Q: What is the target, and where does the binder sit?

A: It is a bacterial (S)-ureidoglycine aminohydrolase cupin domain-containing protein. The binder, a nanobody, is modelled against strands, loops and a short helical stretch that mix hydrophobic and acidic side chains.

Q: The target sequence is: MTASTFRLTPNPEGMTPSEFTNPSSFTTGDKTEMNLFAYASEDERLLSGVWECAPAREDYPDGYPVHEMMHIISGSVTLTQPDGRSETFTAGDTFFIPKGSPCTWENTQTMRKFYMIAGFV

The starting nanobody is: EVQLVESGGGLVQPGRSLTLSCAASGFTLRYANMGWYRQAPGKQRELVAAIKYGRPIYADSVKGRFTISRDNAKNSIYLQMNSLRPEDTALYYCAAERIRTWGSETYWGQGTQVTVSS

Structure prediction before any mutation:
Amino acid sequence: MTASTFRLTPNPEGMTPSEFTNPSSFTTGDKTEMNLFAYASEDERLLSGVWECAPAREDYPDGYPVHEMMHIISGSVTLTQPDGRSETFTAGDTFFIPKGSPCTWENTQTMRKFYMIAGFV
Amino acid sequence: EVQLVESGGGLVQPGRSLTLSCAASGFTLRYANMGWYRQAPGKQRELVAAIKYGRPIYADSVKGRFTISRDNAKNSIYLQMNSLRPEDTALYYCAAERIRTWGSETYWGQGTQVTVSS
């Protein structure tokens, strides 16, 4: 397929259940997680899409596994640093987590995001 | 053509260990989301362990006992199964998610039987 510009919509068709979150990380018994890869480079090193996840808390003490830029579509997420500083990102916010950044991820309500991911080798 | 070939299953006593292997061809595992699933008689197929974006994910029932790993040079993934229990008895499948623009394709192996009984 020849590459071309396309719109990345917040509620695309083709979202399917996904398993990117440890089952033990869900905090309310709702383990619903949905994903669509809207773009993958030919070498699969650059990925982008839409992801939605029920409330979850995940620790990354050895560092976040990928470089990831996120734009929050709905809900919110709080990232907490090792020194205890935290920041909550809500709908309309865009932020970046560099690969290797130690942090804790927590969304206390269902959230949805656009994402771009690199570096997961 | 993508092929996934599992090996290493067998009959073992409770408390023992097995290592499952999955060799891939027609597909480079380095960037894939891959995992192990199992299906016991009368049950639905369930996640056991996966590597998602380089990070291991484990079902609650196996966490602490099973370890998934990847060897990119051999284009293979492994499942180290320790402290096996009779409830681990199942057909174990390797699966790979090949990521595409506007979706993904999941490929499945034929499975390898693990039976845990005294």

How are variants judged?

A: All outcomes come from scoring the interfaces of predicted structures, so neither structures nor outcomes are measured. Each variant is compared with the reference, the best design so far. Numbering is sequential along each chain, not an antibody scheme, and residues are the nanobody's unless assigned to the target.

Q: What do Lys52Tyr in CDR2 and Ile99Asn in CDR3 do?

A: They are expected to reduce affinity sharply. In the reference, Lys52 lies against target Glu19 and Phe20, and Ile99 against target Phe37 and Leu47. Polar asparagine may suit that hydrophobic patch poorly, but the variant cannot be placed reliably.

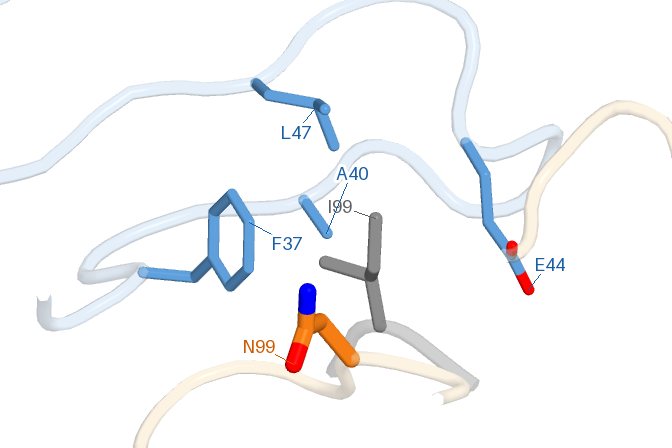
Ile99Asn overlaid on the reference pose, with the old side chain gray, the new one orange, and target Phe37, Ala40, Glu44 and Leu47 blue. These views use one predicted model apiece and draw its polar contacts as dashes; the text counts only contacts that most of the models share.

Q: What about Ala32Lys in CDR1 with Trp102Gly in CDR3?

A: This pair is expected to enhance affinity greatly and becomes the reference. Where alanine had no stable contact, Lys32 forms a salt bridge with target Glu44. Gly102 gives up tryptophan's contacts with target Phe6, Leu36 and Ala38 but keeps the backbone hydrogen bond to target Phe37. Charge pairing, a more flexible loop or both could be responsible.

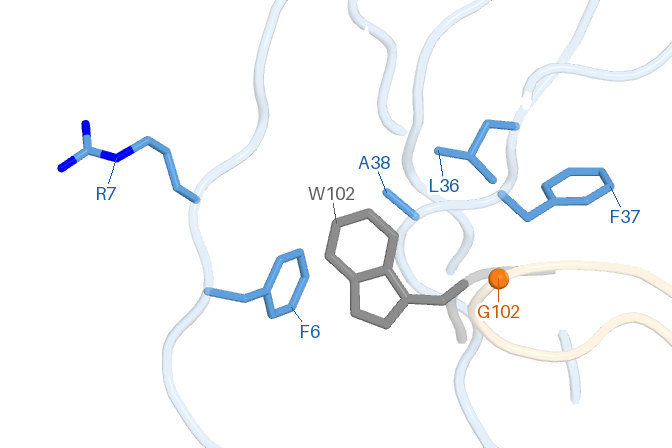
Trp102Gly beside target Phe6, Leu36, Phe37 and Ala38.

Q: And Ile57Met in CDR2 with Ser104Phe in CDR3?

A: Much lower affinity is predicted. Ile57 rests on target Phe20, Thr21 and Asn22, whereas methionine only grazes target Pro23. Phe104 gains packing on target Phe37, but framework Tyr37 and Leu47 lose target Glu19, so the losses may outweigh the gain.

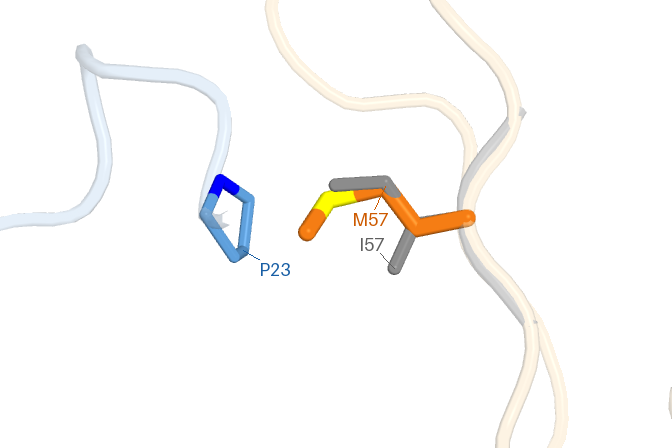
Ile57Met near target Pro23, with the old binder overlaid on the new pose.

Q: How do Arg30Glu in CDR1 and Arg55Tyr in CDR2 fare?

A: Expected affinity hardly changes, so the reference stays. Neither residue at position 30 holds a lasting contact. Tyr55 replaces arginine's salt bridge to target Glu58 with a hydrogen bond and packs against target Tyr60 and Pro65, plausibly an even trade.

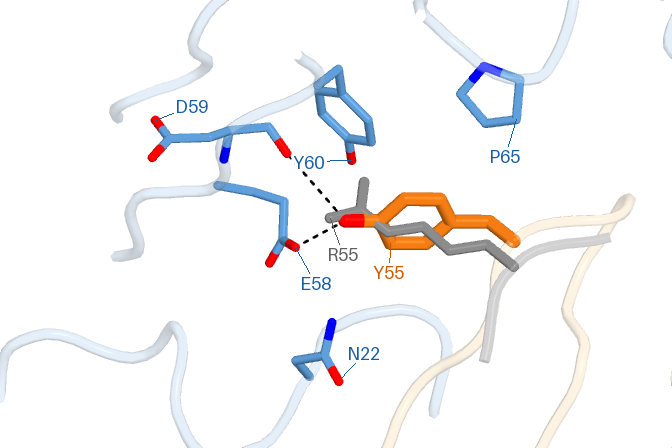
Arg55Tyr with target Glu58, Asp59, Tyr60 and Pro65.

Q: Suppose Arg55Tyr comes with Arg98Asp in CDR3?

A: That is expected to reduce affinity severely. Arg98 only brushes target Glu44, but aspartate puts a like charge near it. The pose shifts, Lys32 loses its salt bridge, and Tyr55 moves toward target Tyr64 and Glu68. Since Tyr55 is tolerated in the previous variant, repulsion is the likelier cause.

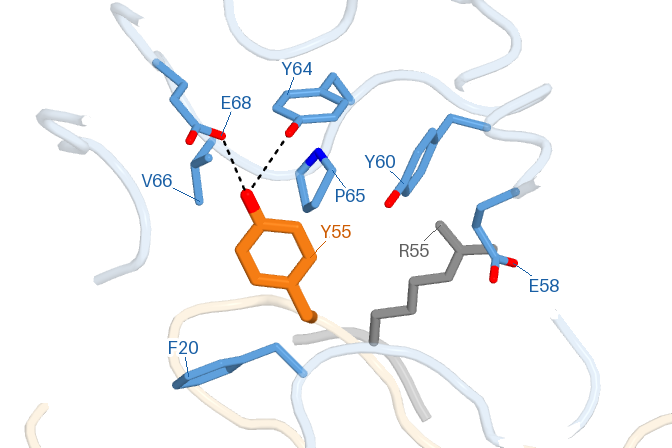
Arg55Tyr among target Glu58, Tyr60, Tyr64, Pro65 and Glu68.

Q: What follows from Tyr53Phe in CDR2 with Arg98Asn?

A: Predicted affinity falls steeply. In the reference, Tyr53 sits among target Phe20, Leu47, Val66 and Phe120. The substitutions remove its hydroxyl and a positive charge near target Glu44, but without a dependable pose, contacts cannot explain the result.

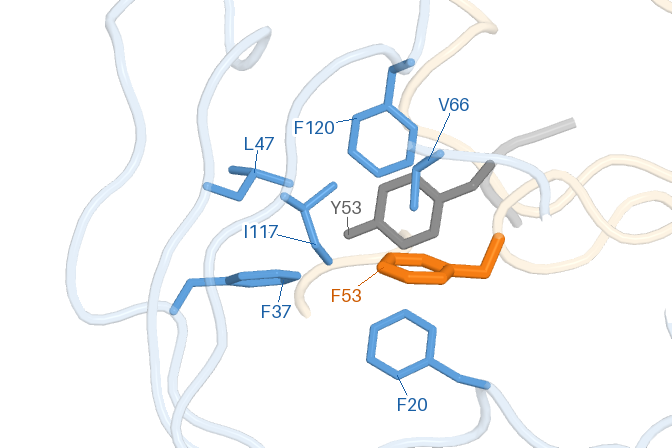
Tyr53Phe amid target Phe20, Leu47, Val66 and Phe120.

Q: And Ile99Arg with Thr101Ser, both in CDR3?

A: They are expected to reduce affinity. Arg99 keeps isoleucine's contacts and adds a salt bridge to target Glu44. Ser101, like threonine, touches target Tyr39 and hydrogen-bonds to the target's Ala40 backbone. These contacts leave the decline unexplained.

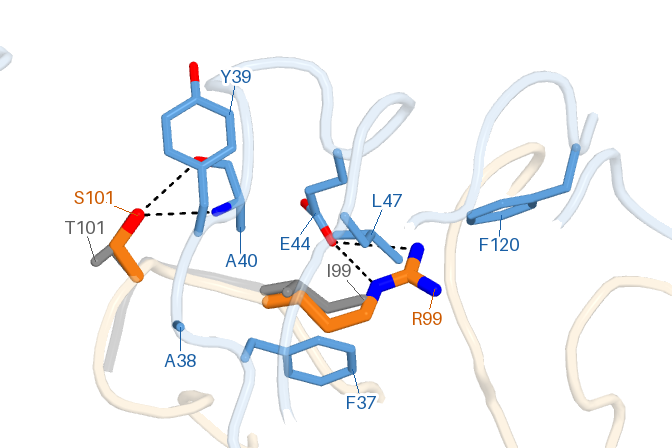
Ile99Arg and Thr101Ser with target Phe37, Tyr39, Ala40 and Glu44.

Q: What about Tyr31Asn in CDR1 with Tyr53Phe?

A: Together they are expected to enhance affinity, and both carry forward into the reference. Asn31 keeps tyrosine's contact with target Val121. Phe53 exchanges target Val66 for target Phe37, and a ring without a hydroxyl may better suit this hydrophobic patch. Neither substitution is isolated, however, and Phe53 fares poorly alongside Asn98.

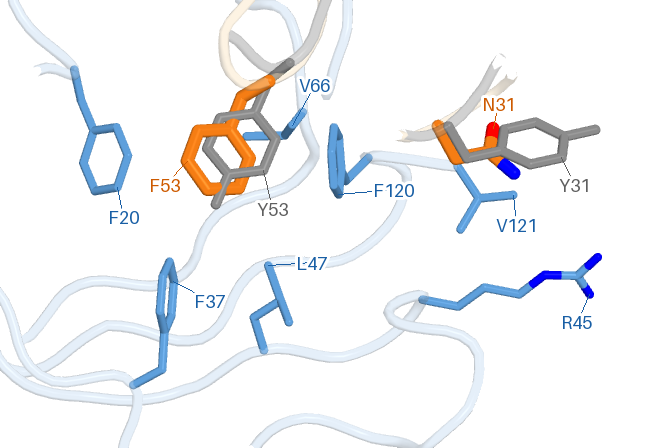
Tyr53Phe and Tyr31Asn with target Phe20, Phe37, Phe120 and Val121.

Q: How does Phe53Ala with Arg55Lys compare?

A: A large loss of affinity is expected. The nanobody adopts a different pose in which neither position holds a contact. Alanine probably cannot fill the ring's space among target Phe20, Phe37, Leu47 and Phe120, and the salt bridge from position 55 to target Glu58 disappears too.

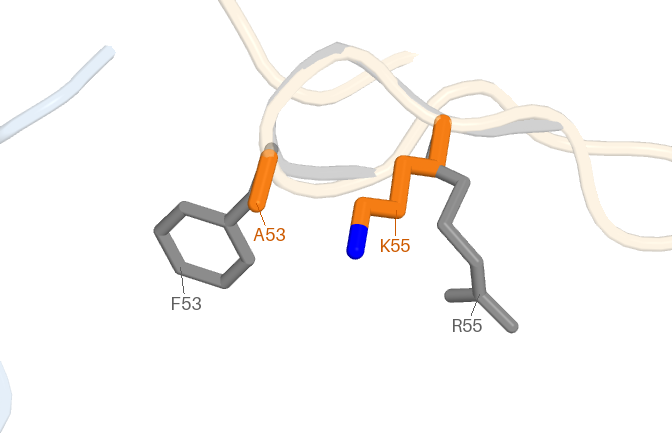
Phe53Ala and Arg55Lys, with the old binder overlaid on the new pose and no target residue close enough to draw.

Q: And Ile57Gln with Thr101Trp?

A: These are expected to reduce affinity greatly. No reliable pose emerges, so explanations are tentative. Glutamine may not reproduce isoleucine's packing on target Thr21 and Asn22, and tryptophan may be too bulky for threonine's place beside target Tyr39.

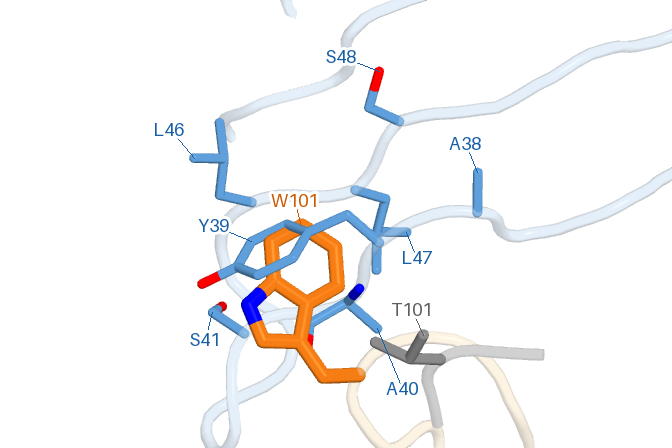
Thr101Trp overlaid on the reference pose near target Ala38, Tyr39 and Ala40.

Q: What happens with Asn31Met and Thr101Phe?

A: Affinity is predicted to drop sharply. Met31 leaves target Val121 and only skims target Glu44. Phe101 packs against target Phe6 and Tyr39 but lacks the hydroxyl that bonds to the target's Ala40 backbone. Either loss could matter.

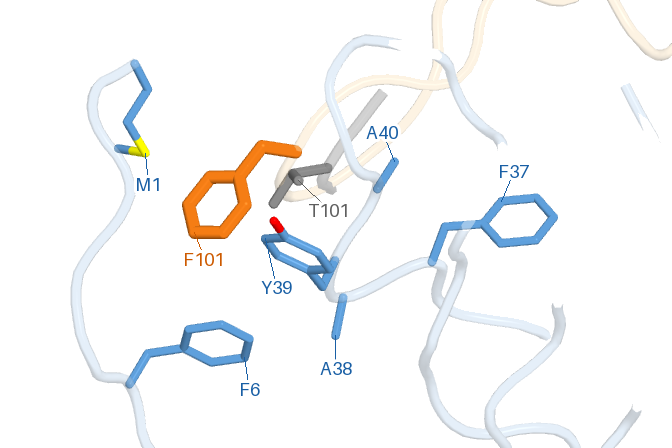
Thr101Phe beside target Phe6, Tyr39 and Ala40.

Q: What of Arg55Lys with Ile99Leu?

A: Predicted affinity is about level, and the reference stands. Lys55 preserves the salt bridge to target Glu58, while Leu99 keeps isoleucine's contacts with target Phe37, Glu44 and Leu47. This tolerance suggests that Phe53Ala drives the earlier loss involving Lys55.

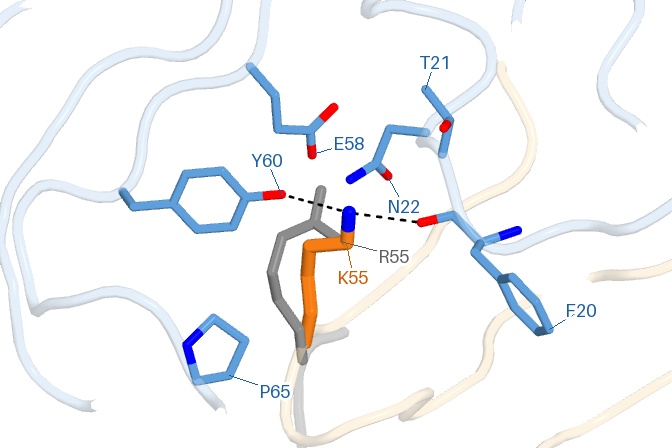
Arg55Lys near target Phe20, Glu58 and Tyr60.

Q: And Lys32Phe with Phe53Tyr?

A: The pair is expected to reduce affinity markedly. Phenylalanine cannot replace lysine's salt bridge to target Glu44, and tyrosine returns a hydroxyl to the hydrophobic patch. Both may contribute, though the pose is too uncertain to assign new contacts.

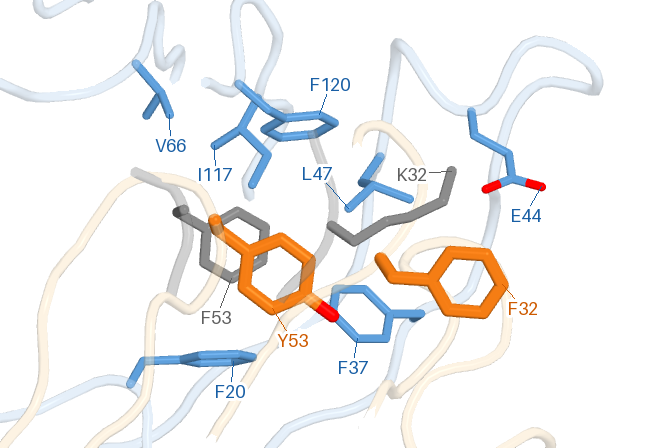
Phe53Tyr and Lys32Phe with target Phe20, Phe37, Glu44 and Phe120.

Q: What do Asn33Arg in CDR1 and Gly54Lys in CDR2 do?

A: Much weaker binding is predicted. Arg33 trades asparagine's packing on target Phe120 for a salt bridge to target Glu44. Lys54 packs against target Phe120, which glycine scarcely reaches, but also approaches target Lys99, where repulsion may outweigh the gains.

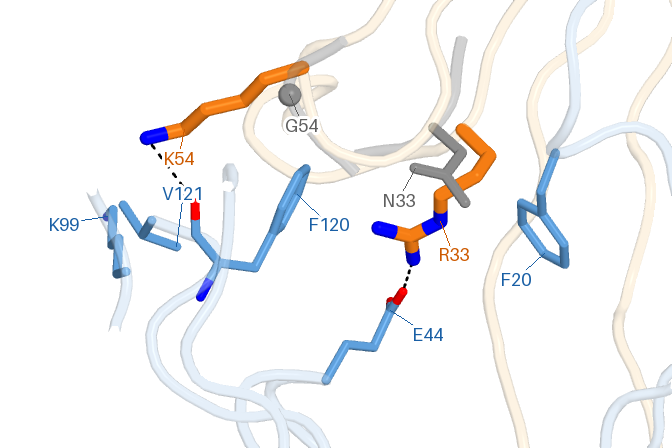
Asn33Arg and Gly54Lys with target Glu44, Lys99, Phe120 and Val121.

Q: How about Asn31Leu with Asn33Val?

A: Little change in affinity is expected, and neither is kept. The positions lose their respective contacts with target Val121 and Phe120, and Lys32 loses its salt bridge. New packing, by Leu29 on target Asp43 and Glu44 and by Lys32 on target Phe120, may compensate.

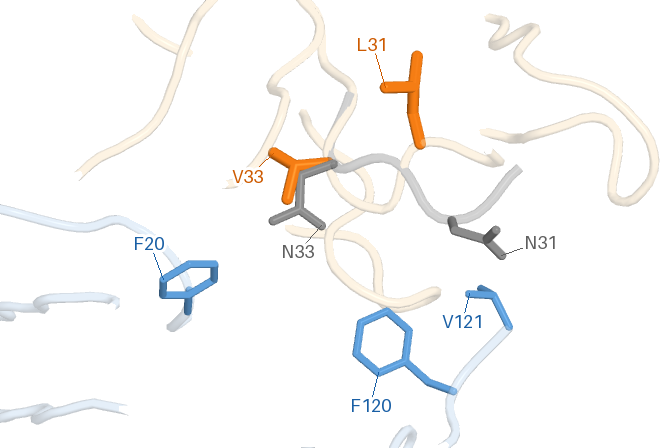
Asn31Leu and Asn33Val near target Phe20, Phe120 and Val121.

Q: And Phe53Tyr with Thr101Ser?

A: This variant is expected to reduce affinity. Tyr53 leaves target Phe37 and picks up target Pro65 and Val66, while Ser101 retains threonine's contacts. The altered ring packing may be costly, as may threonine's missing methyl group, since both Ser101 variants decline.

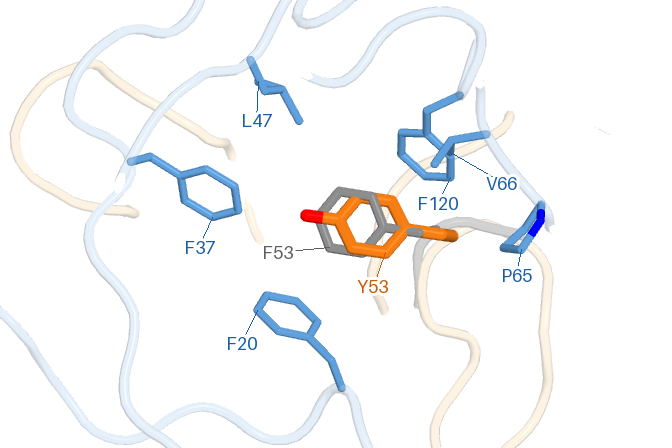
Phe53Tyr among target Phe20, Phe37, Pro65, Val66 and Phe120.

Q: Which design is best overall?

A: The one carrying Tyr31Asn, Ala32Lys, Tyr53Phe and Trp102Gly. Its expected affinity is far above the start's, and its interface is predicted with moderate confidence.

Its sequence is: EVQLVESGGGLVQPGRSLTLSCAASGFTLRNKNMGWYRQAPGKQRELVAAIKFGRPIYADSVKGRFTISRDNAKNSIYLQMNSLRPEDTALYYCAAERIRTGGSETYWGQGTQVTVSS

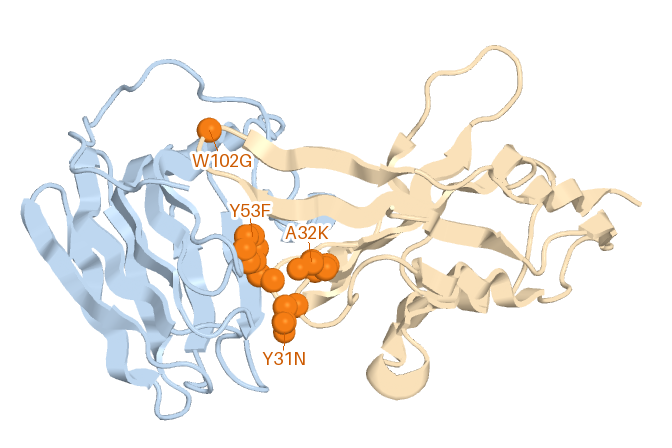
The final complex, with the target pale blue, the nanobody pale orange and side chains that differ from the start as orange spheres.

Q: What does this target want from a binder?

A: The predictions favor hydrophobic packing around target Phe37 and Leu47, supplied by phenylalanine at 53 and isoleucine or leucine at 99. Nearby, they favor partners for the target's acids: lysine at 32 for target Glu44, though that salt bridge appears replaceable, and arginine, lysine or hydrogen-bonding tyrosine at 55 for target Glu58. They also favor keeping Ile57, Arg98 and compact, hydroxyl-bearing Thr101, while glycine suffices for backbone pairing at 102. Framework Tyr37, Asp60 and Lys63 add polar contacts, but no variant changes them.

They disfavor like charges near target Glu44 or Lys99, a tiny side chain at 53, asparagine at 99 and bulky rings at 101. Because the substitutions come in pairs, each single-position preference remains an inference.